The target is an SseB protein N-terminal domain-containing protein. Its binding site consists mostly of loops, with adjoining helix and strand residues, and presents both nonpolar side chains and exposed backbone groups. The binder is a 75-residue minibinder. All complexes described here are computed models, and the effects on binding are predictions drawn from them rather than measurements.

Target sequence: MYGYPQEPPPSQVANPALSDAIRAFTGGVMGPEDFYTVFNSAKIYCPRGEQPGFLALHDTPEPVIPMFSSLTELRAYSGEESRYFTVTGGEVLDLLPTGYGIVLDIEGEHRIVFDAKAIEQMTAYAMQRLYGA

Starting binder sequence: PRRYRFEFRTRSDGSEGWLLIYPDPDTGYVPPQFVPEIDESVDLDDFGDFYEEWIEDGNDDYDANDVFREYRRRR

Computed backbone of the complex, before any changes:
Amino acid sequence: MYGYPQEPPPSQVANPALSDAIRAFTGGVMGPEDFYTVFNSAKIYCPRGEQPGFLALHDTPEPVIPMFSSLTELRAYSGEESRYFTVTGGEVLDLLPTGYGIVLDIEGEHRIVFDAKAIEQMTAYAMQRLYGA
Amino acid sequence: PRRYRFEFRTRSDGSEGWLLIYPDPDTGYVPPQFVPEIDESVDLDDFGDFYEEWIEDGNDDYDANDVFREYRRRR
């Protein structure tokens, strides 16, 4: 099998690039800009509520929205029969209200919390690539 | 007290618009909604107040685009 490998189906398997990036970023091997690049194009799993939109946890001083790199990670948090929807990381940044953070893979071995300030930096980086690149 | 806010957004595809944010205090659910029909002539505070009253009056339709069309019809 020479040539570029076929992309795996996105259905029920973790997004390998995002899962690898989460591990590398939390381990200090990957820098923020490389992580933001992977995040912006990655498929993100989100718990689906009664209406479209994000479910936020308000138990903390700043609200955070749980998001997941894979269906497996989502269901470890929400349960095996939980409803979900998917967006890209870029779409998350388009829709995330100011003042909200994100927690990626909250039940996982390599979870990441991006507070509202970190989200502003991620958004600025995405906008720079849209207009500056 | 106002529970809504509007945030102007340039989306990743280059499109622009107003995002209406109206958190649900009972569930923590935040259904941000783009309302692309809002233009520069719209008083955002006036529409936001209308939206909040619409929801607090017990209307079942939370879709900000439907509510905006009703708001505009009454103008």

In the starting model, Gly28 and Val30 of the binder's third strand pair backbone to backbone with target Ala56 and Phe54. The second strand lays nonpolar side chains against target Leu95 and Pro97, while the first strand and the following loop form hydrogen bonds to target Asp94, Leu96 and Thr98. Each mutant carries one swap and is compared with the reference, the best design up to that point.

Pro23→His, in the binder's second strand, is predicted to boost binding. Proline only grazes target Tyr100, whereas histidine makes a similarly light contact with target His58. Such slight contacts do not explain the gain, although replacing proline restores a backbone NH and may suit the strand better. This mutant becomes the reference.

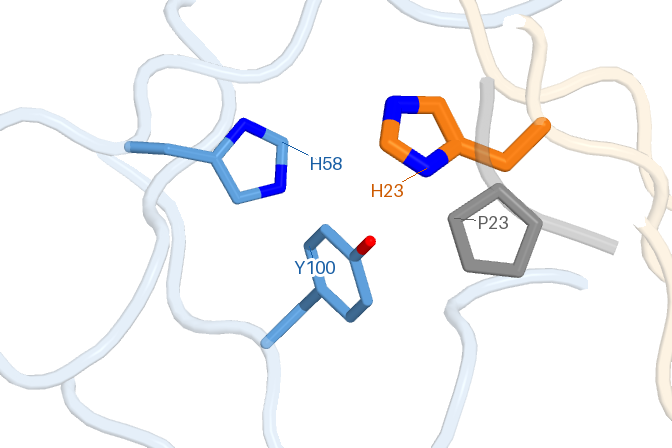
Pro23→His is shown with the old side chain in gray, the new one in orange, and target His58 and Tyr100 in blue. In every panel, a dashed line is a polar contact in that particular model; only those that persist from model to model count as bonds in the text.

In the same strand, Ile21→Lys is predicted to diminish binding sharply. Isoleucine rests against the ring of target Pro97, but with lysine the binder has no reliable placement on the target. A likely reason is that a branched hydrocarbon suits this nonpolar surface, where a charged amine would be costly to bury.

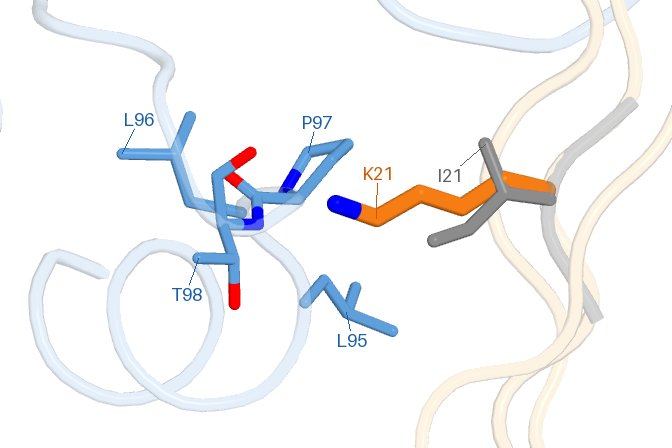
The Ile21→Lys mutant is overlaid on the reference pose beside target Leu95, Leu96, Pro97 and Thr98.

The loop swap Tyr62→Phe greatly diminishes predicted binding. Tyrosine lies against target Gln51 and Pro52, and removing only its hydroxyl leaves the modeled complex uncertain. The hydroxyl may suit these partly polar surroundings or support the binder's own loop, but it shows no hydrogen bond to the target that would account for so large an effect.

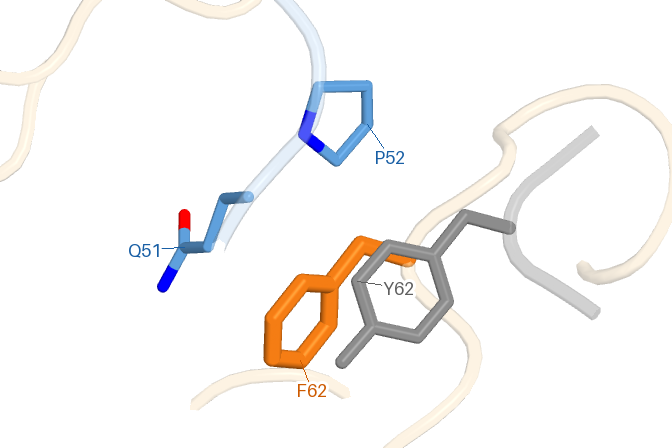
Tyr62→Phe appears next to target Gln51 and Pro52.

With Glu7→Arg in the first strand, binding is predicted to diminish steeply. Glutamate forms hydrogen bonds to both the backbone and the side chain of target Thr98 and also packs against that residue. The mutant has no dependable bound position, plausibly because arginine puts a longer, positively charged donor where an acceptor is needed.

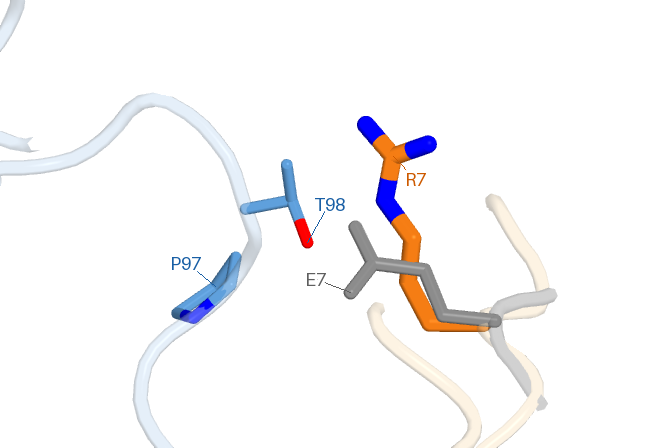
The Glu7→Arg mutant is superimposed on the reference pose near target Pro97 and Thr98.

Glu7→Ser, at the same position, is predicted to diminish binding by a wide margin. No well-defined complex emerges. Serine can form hydrogen bonds, but it is uncharged and probably too short to reproduce the hold that glutamate has on target Thr98.

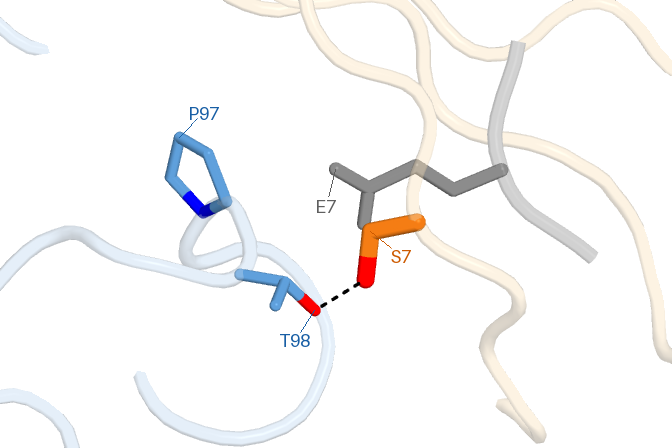
Glu7→Ser is drawn with target Pro97 and Thr98.

The second-strand swap Leu19→Val strongly diminishes modeled binding. Leucine makes a hydrophobic contact with target Leu95, whereas the valine mutant cannot be placed with confidence. Valine is also nonpolar and generally favors strands, so the loss suggests that leucine's reach and shape matter here.

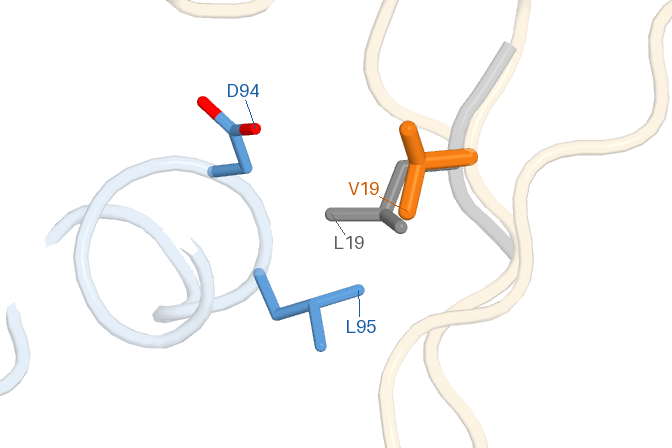
The Leu19→Val mutant is laid onto the reference pose alongside target Asp94 and Leu95.

For Glu7→Tyr in the first strand, the prediction is greatly diminished binding. The hydrogen-bonded arrangement at target Thr98 gives way to an uncertain complex. Tyrosine offers length and a hydroxyl, but its bulky, neutral ring presumably cannot present that group as glutamate presents its carboxylate.

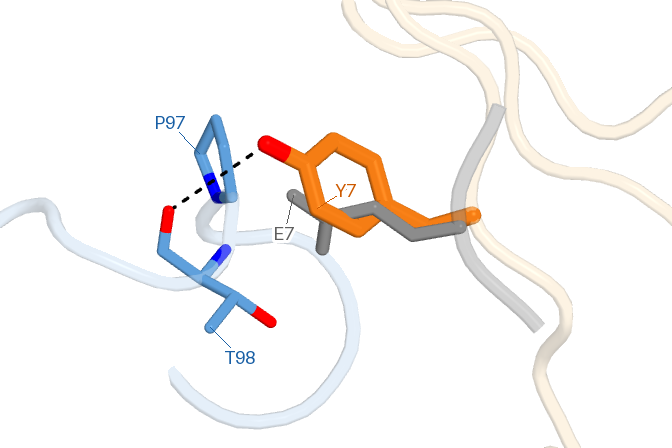
Target Pro97 and Thr98 are shown beside the Glu7→Tyr swap.

Glu7→Leu is predicted to diminish binding severely. Leucine is close to glutamate in size, but its side chain cannot form hydrogen bonds to target Thr98, and the binder finds no convincing position. Taken together, the arginine, serine, tyrosine and leucine mutants suggest that this position needs a carboxylate with sufficient reach.

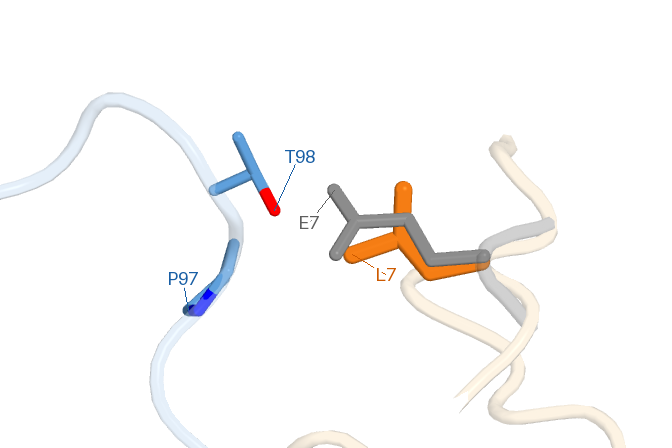
The Glu7→Leu mutant is overlaid on the reference pose with target Pro97 and Thr98.

Asp24→Glu, in the second strand, leaves predicted binding essentially unchanged. Both acids only brush target Gln51, so the extra methylene appears to add nothing useful. The reference keeps Asp24 and still differs from the start only by Pro23→His.

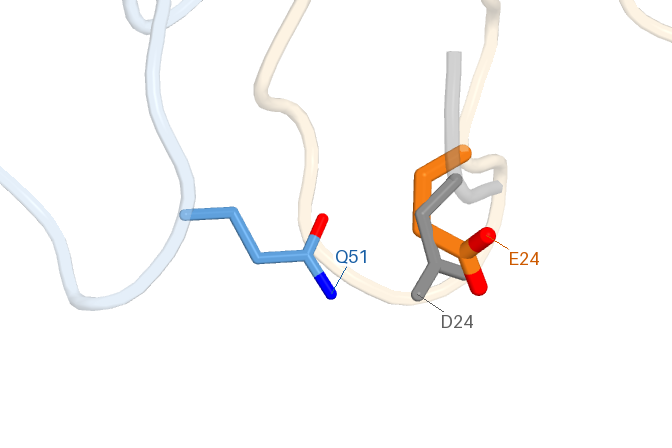
Asp24→Glu is shown near target Gln51.

In the third strand, Pro32→Ala is predicted to boost binding. Proline packs against target Phe54 and Leu95, while alanine makes only glancing contact with target Leu95 and Pro97, so direct packing does not explain the gain. A small residue free of proline's backbone constraint may let the strand settle more easily along the target. The swap joins His23 in the new reference.

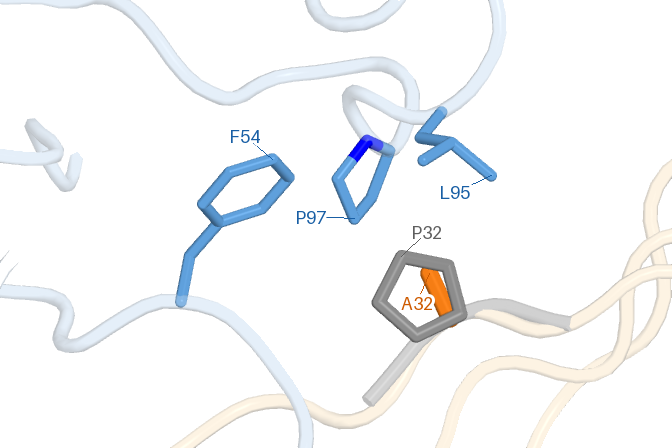
Pro32→Ala is drawn among target Phe54, Leu95 and Pro97.

Ser12→Asp, in the loop after the first strand, is expected to diminish binding substantially. Serine forms hydrogen bonds to target Asp94 through both its backbone and its hydroxyl. Aspartate keeps the backbone bond but loses the other and brings a negative charge close to the target's carboxylate. Trading a hydrogen bond for repulsion is the likely cause.

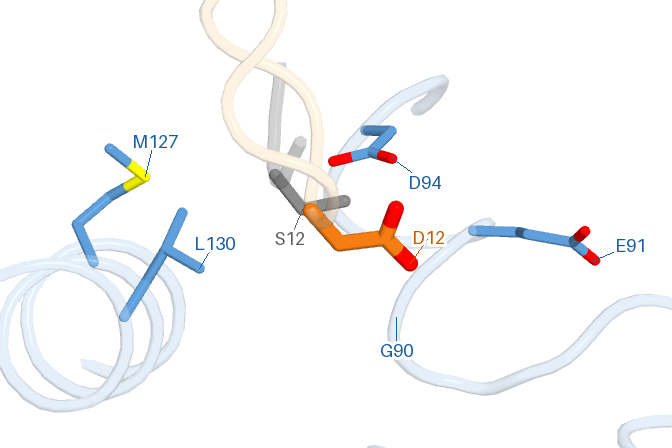
Ser12→Asp appears with target Gly90, Glu91, Asp94, Met127 and Leu130.

The loop mutant Tyr62→Arg is predicted to diminish binding. Arginine still packs against target Gln51 and adds a hydrogen bond to it, but gives up tyrosine's contact with target Pro52. The loss is milder than with phenylalanine, although the reference has changed in between. One reading is that the position favors a ring and a polar tip together, and each replacement supplies only one.

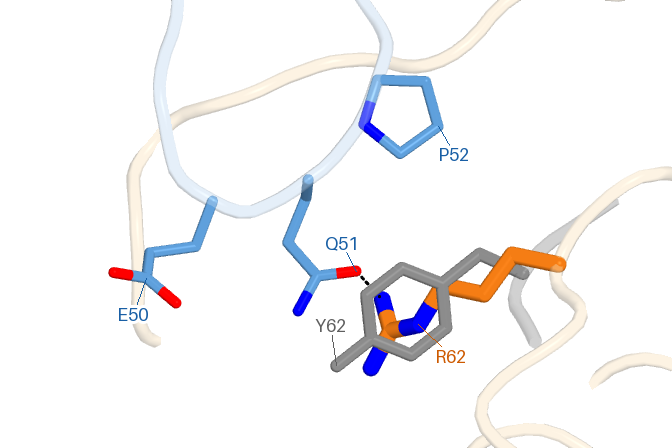
Tyr62→Arg is shown beside target Glu50, Gln51 and Pro52.

With Ser41→Asp, in a binder loop, predicted binding holds about level. Neither residue makes a lasting contact with the target, which probably explains why the same chemical change is tolerated here and costly at binder position 12. The swap is not retained.

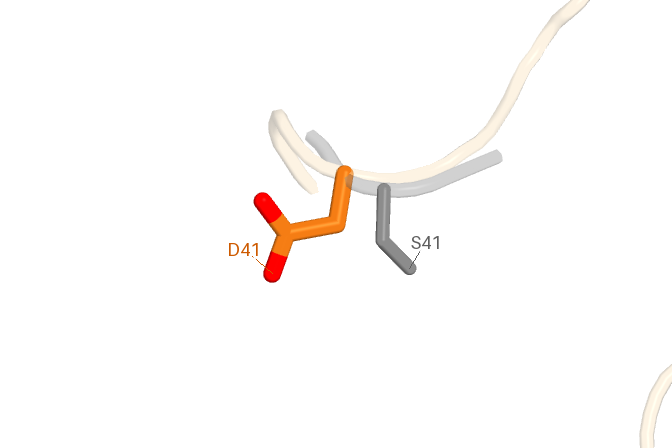
Ser41→Asp is shown with no target residue near enough to be drawn.

Ile55→Arg, in the binder's first helix, makes little difference to predicted binding. Isoleucine scarcely reaches target Gln51, whereas arginine forms a hydrogen bond to it. However, binder Pro31 and Tyr62 both lose their packing against target Pro52, which may cancel the benefit. The reference keeps Ile55.

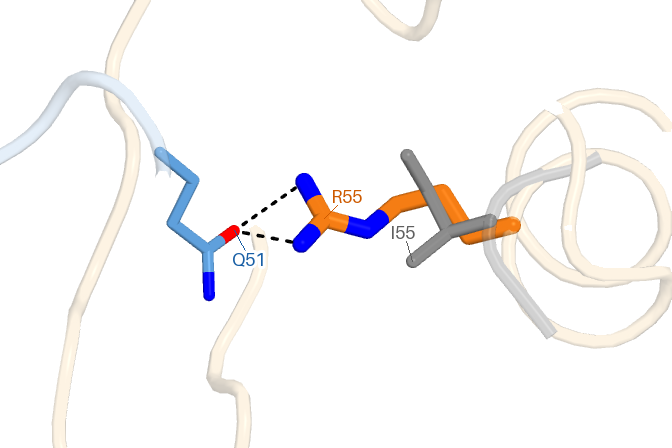
Target Gln51 is drawn next to the Ile55→Arg swap.

Ala32→Tyr, in the third strand, is predicted to diminish binding drastically. Alanine sits lightly against target Leu95 and Pro97, and with tyrosine the bound arrangement becomes unreliable. Since alanine outperforms both proline and tyrosine in the models, the position probably has room for only a compact side chain.

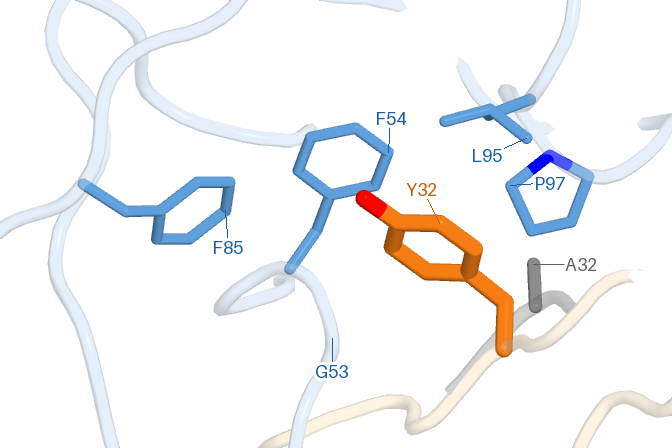
Ala32→Tyr is shown amid target Gly53, Phe54, Phe85, Leu95 and Pro97.

The neighboring swap Pro31→Asn is predicted to boost binding greatly. Proline packs against target Pro52, and asparagine extends this contact to target Gly53. On either side, binder Val30 gains packing against target Phe54, and binder Ala32 against target Leu95. Asparagine shows no hydrogen bond to the target, so the benefit plausibly comes from a closer fit of the whole strand once the proline is gone. This mutant becomes the reference.

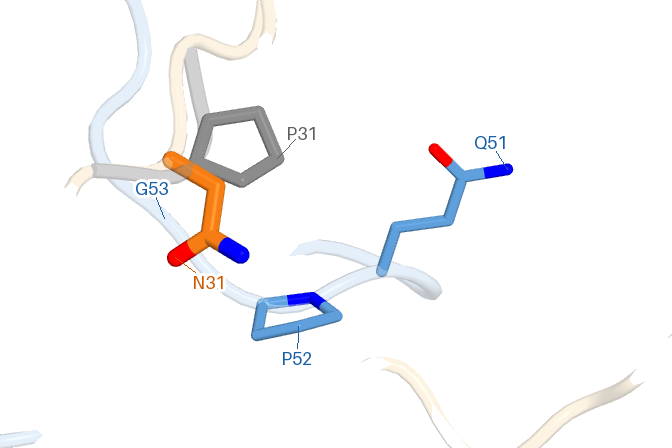
Pro31→Asn appears alongside target Gln51, Pro52 and Gly53.

In the same strand, Val30→Ser sharply diminishes predicted binding. Valine packs against target Phe54 and Tyr100. Serine preserves the backbone pairing with target Phe54 and adds a hydrogen bond to target Tyr100, but loses the packing against both. The new polar bond apparently cannot replace hydrophobic contact with these aromatic residues, and Val30 stays.

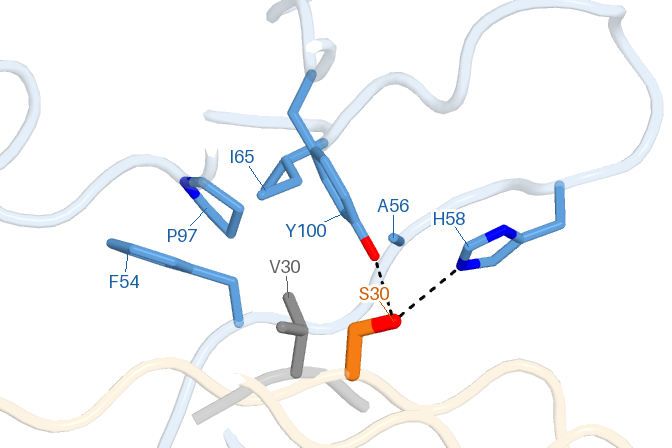
Val30→Ser is drawn with target Phe54, Ala56, His58, Ile65, Pro97 and Tyr100.

The best design combines Pro23→His, Pro32→Ala and Pro31→Asn. It is predicted to bind far better than the starting binder, and its interface is modeled with confidence.

Final binder sequence: PRRYRFEFRTRSDGSEGWLLIYHDPDTGYVNAQFVPEIDESVDLDDFGDFYEEWIEDGNDDYDANDVFREYRRRR

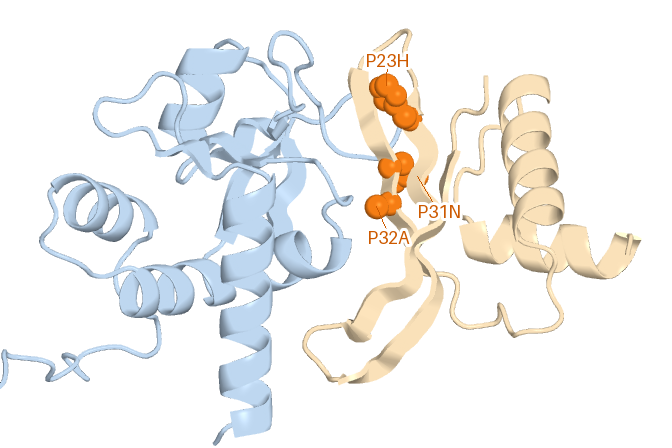
The whole final complex shows the target in pale blue, the binder in pale orange, and the side chains that differ from the start as orange spheres.

Against this target, the predictions favor a binder strand that runs closely along the target loop from Pro52 to Ala56. Binder Gly28 and Val30 supply the backbone pairing, and Tyr29, which is not varied, lies across target Gly49, Gly53, Phe54 and Leu55. Binder position 30 favors nonpolar valine, position 31 asparagine, and position 32 a small residue such as alanine. In the second strand, Leu19 and Ile21 provide hydrophobic side chains long enough to meet target Leu95 and Pro97. In the final model, binder His23 also rests against target His58, and binder Phe34 against target Asp94 and Leu95.

Around this packing, the predictions favor closely matched polar groups on the binder: the Glu7 carboxylate at target Thr98, the Ser12 hydroxyl at target Asp94, and the polar-tipped ring of Tyr62 at target Gln51 and Pro52. Binder Arg5 and Arg9, also not varied, add hydrogen bonds to the target backbone. The models disfavor proline at binder positions 23, 31 and 32, a bulky ring at 32, lysine at 21, a shortened side chain at 19, loss of the carboxylate at 7 or the hydroxyl at 62, and an acid facing target Asp94. Where a swap gains a hydrogen bond at the expense of existing packing, as at binder positions 30, 55 and 62, predicted binding does not improve.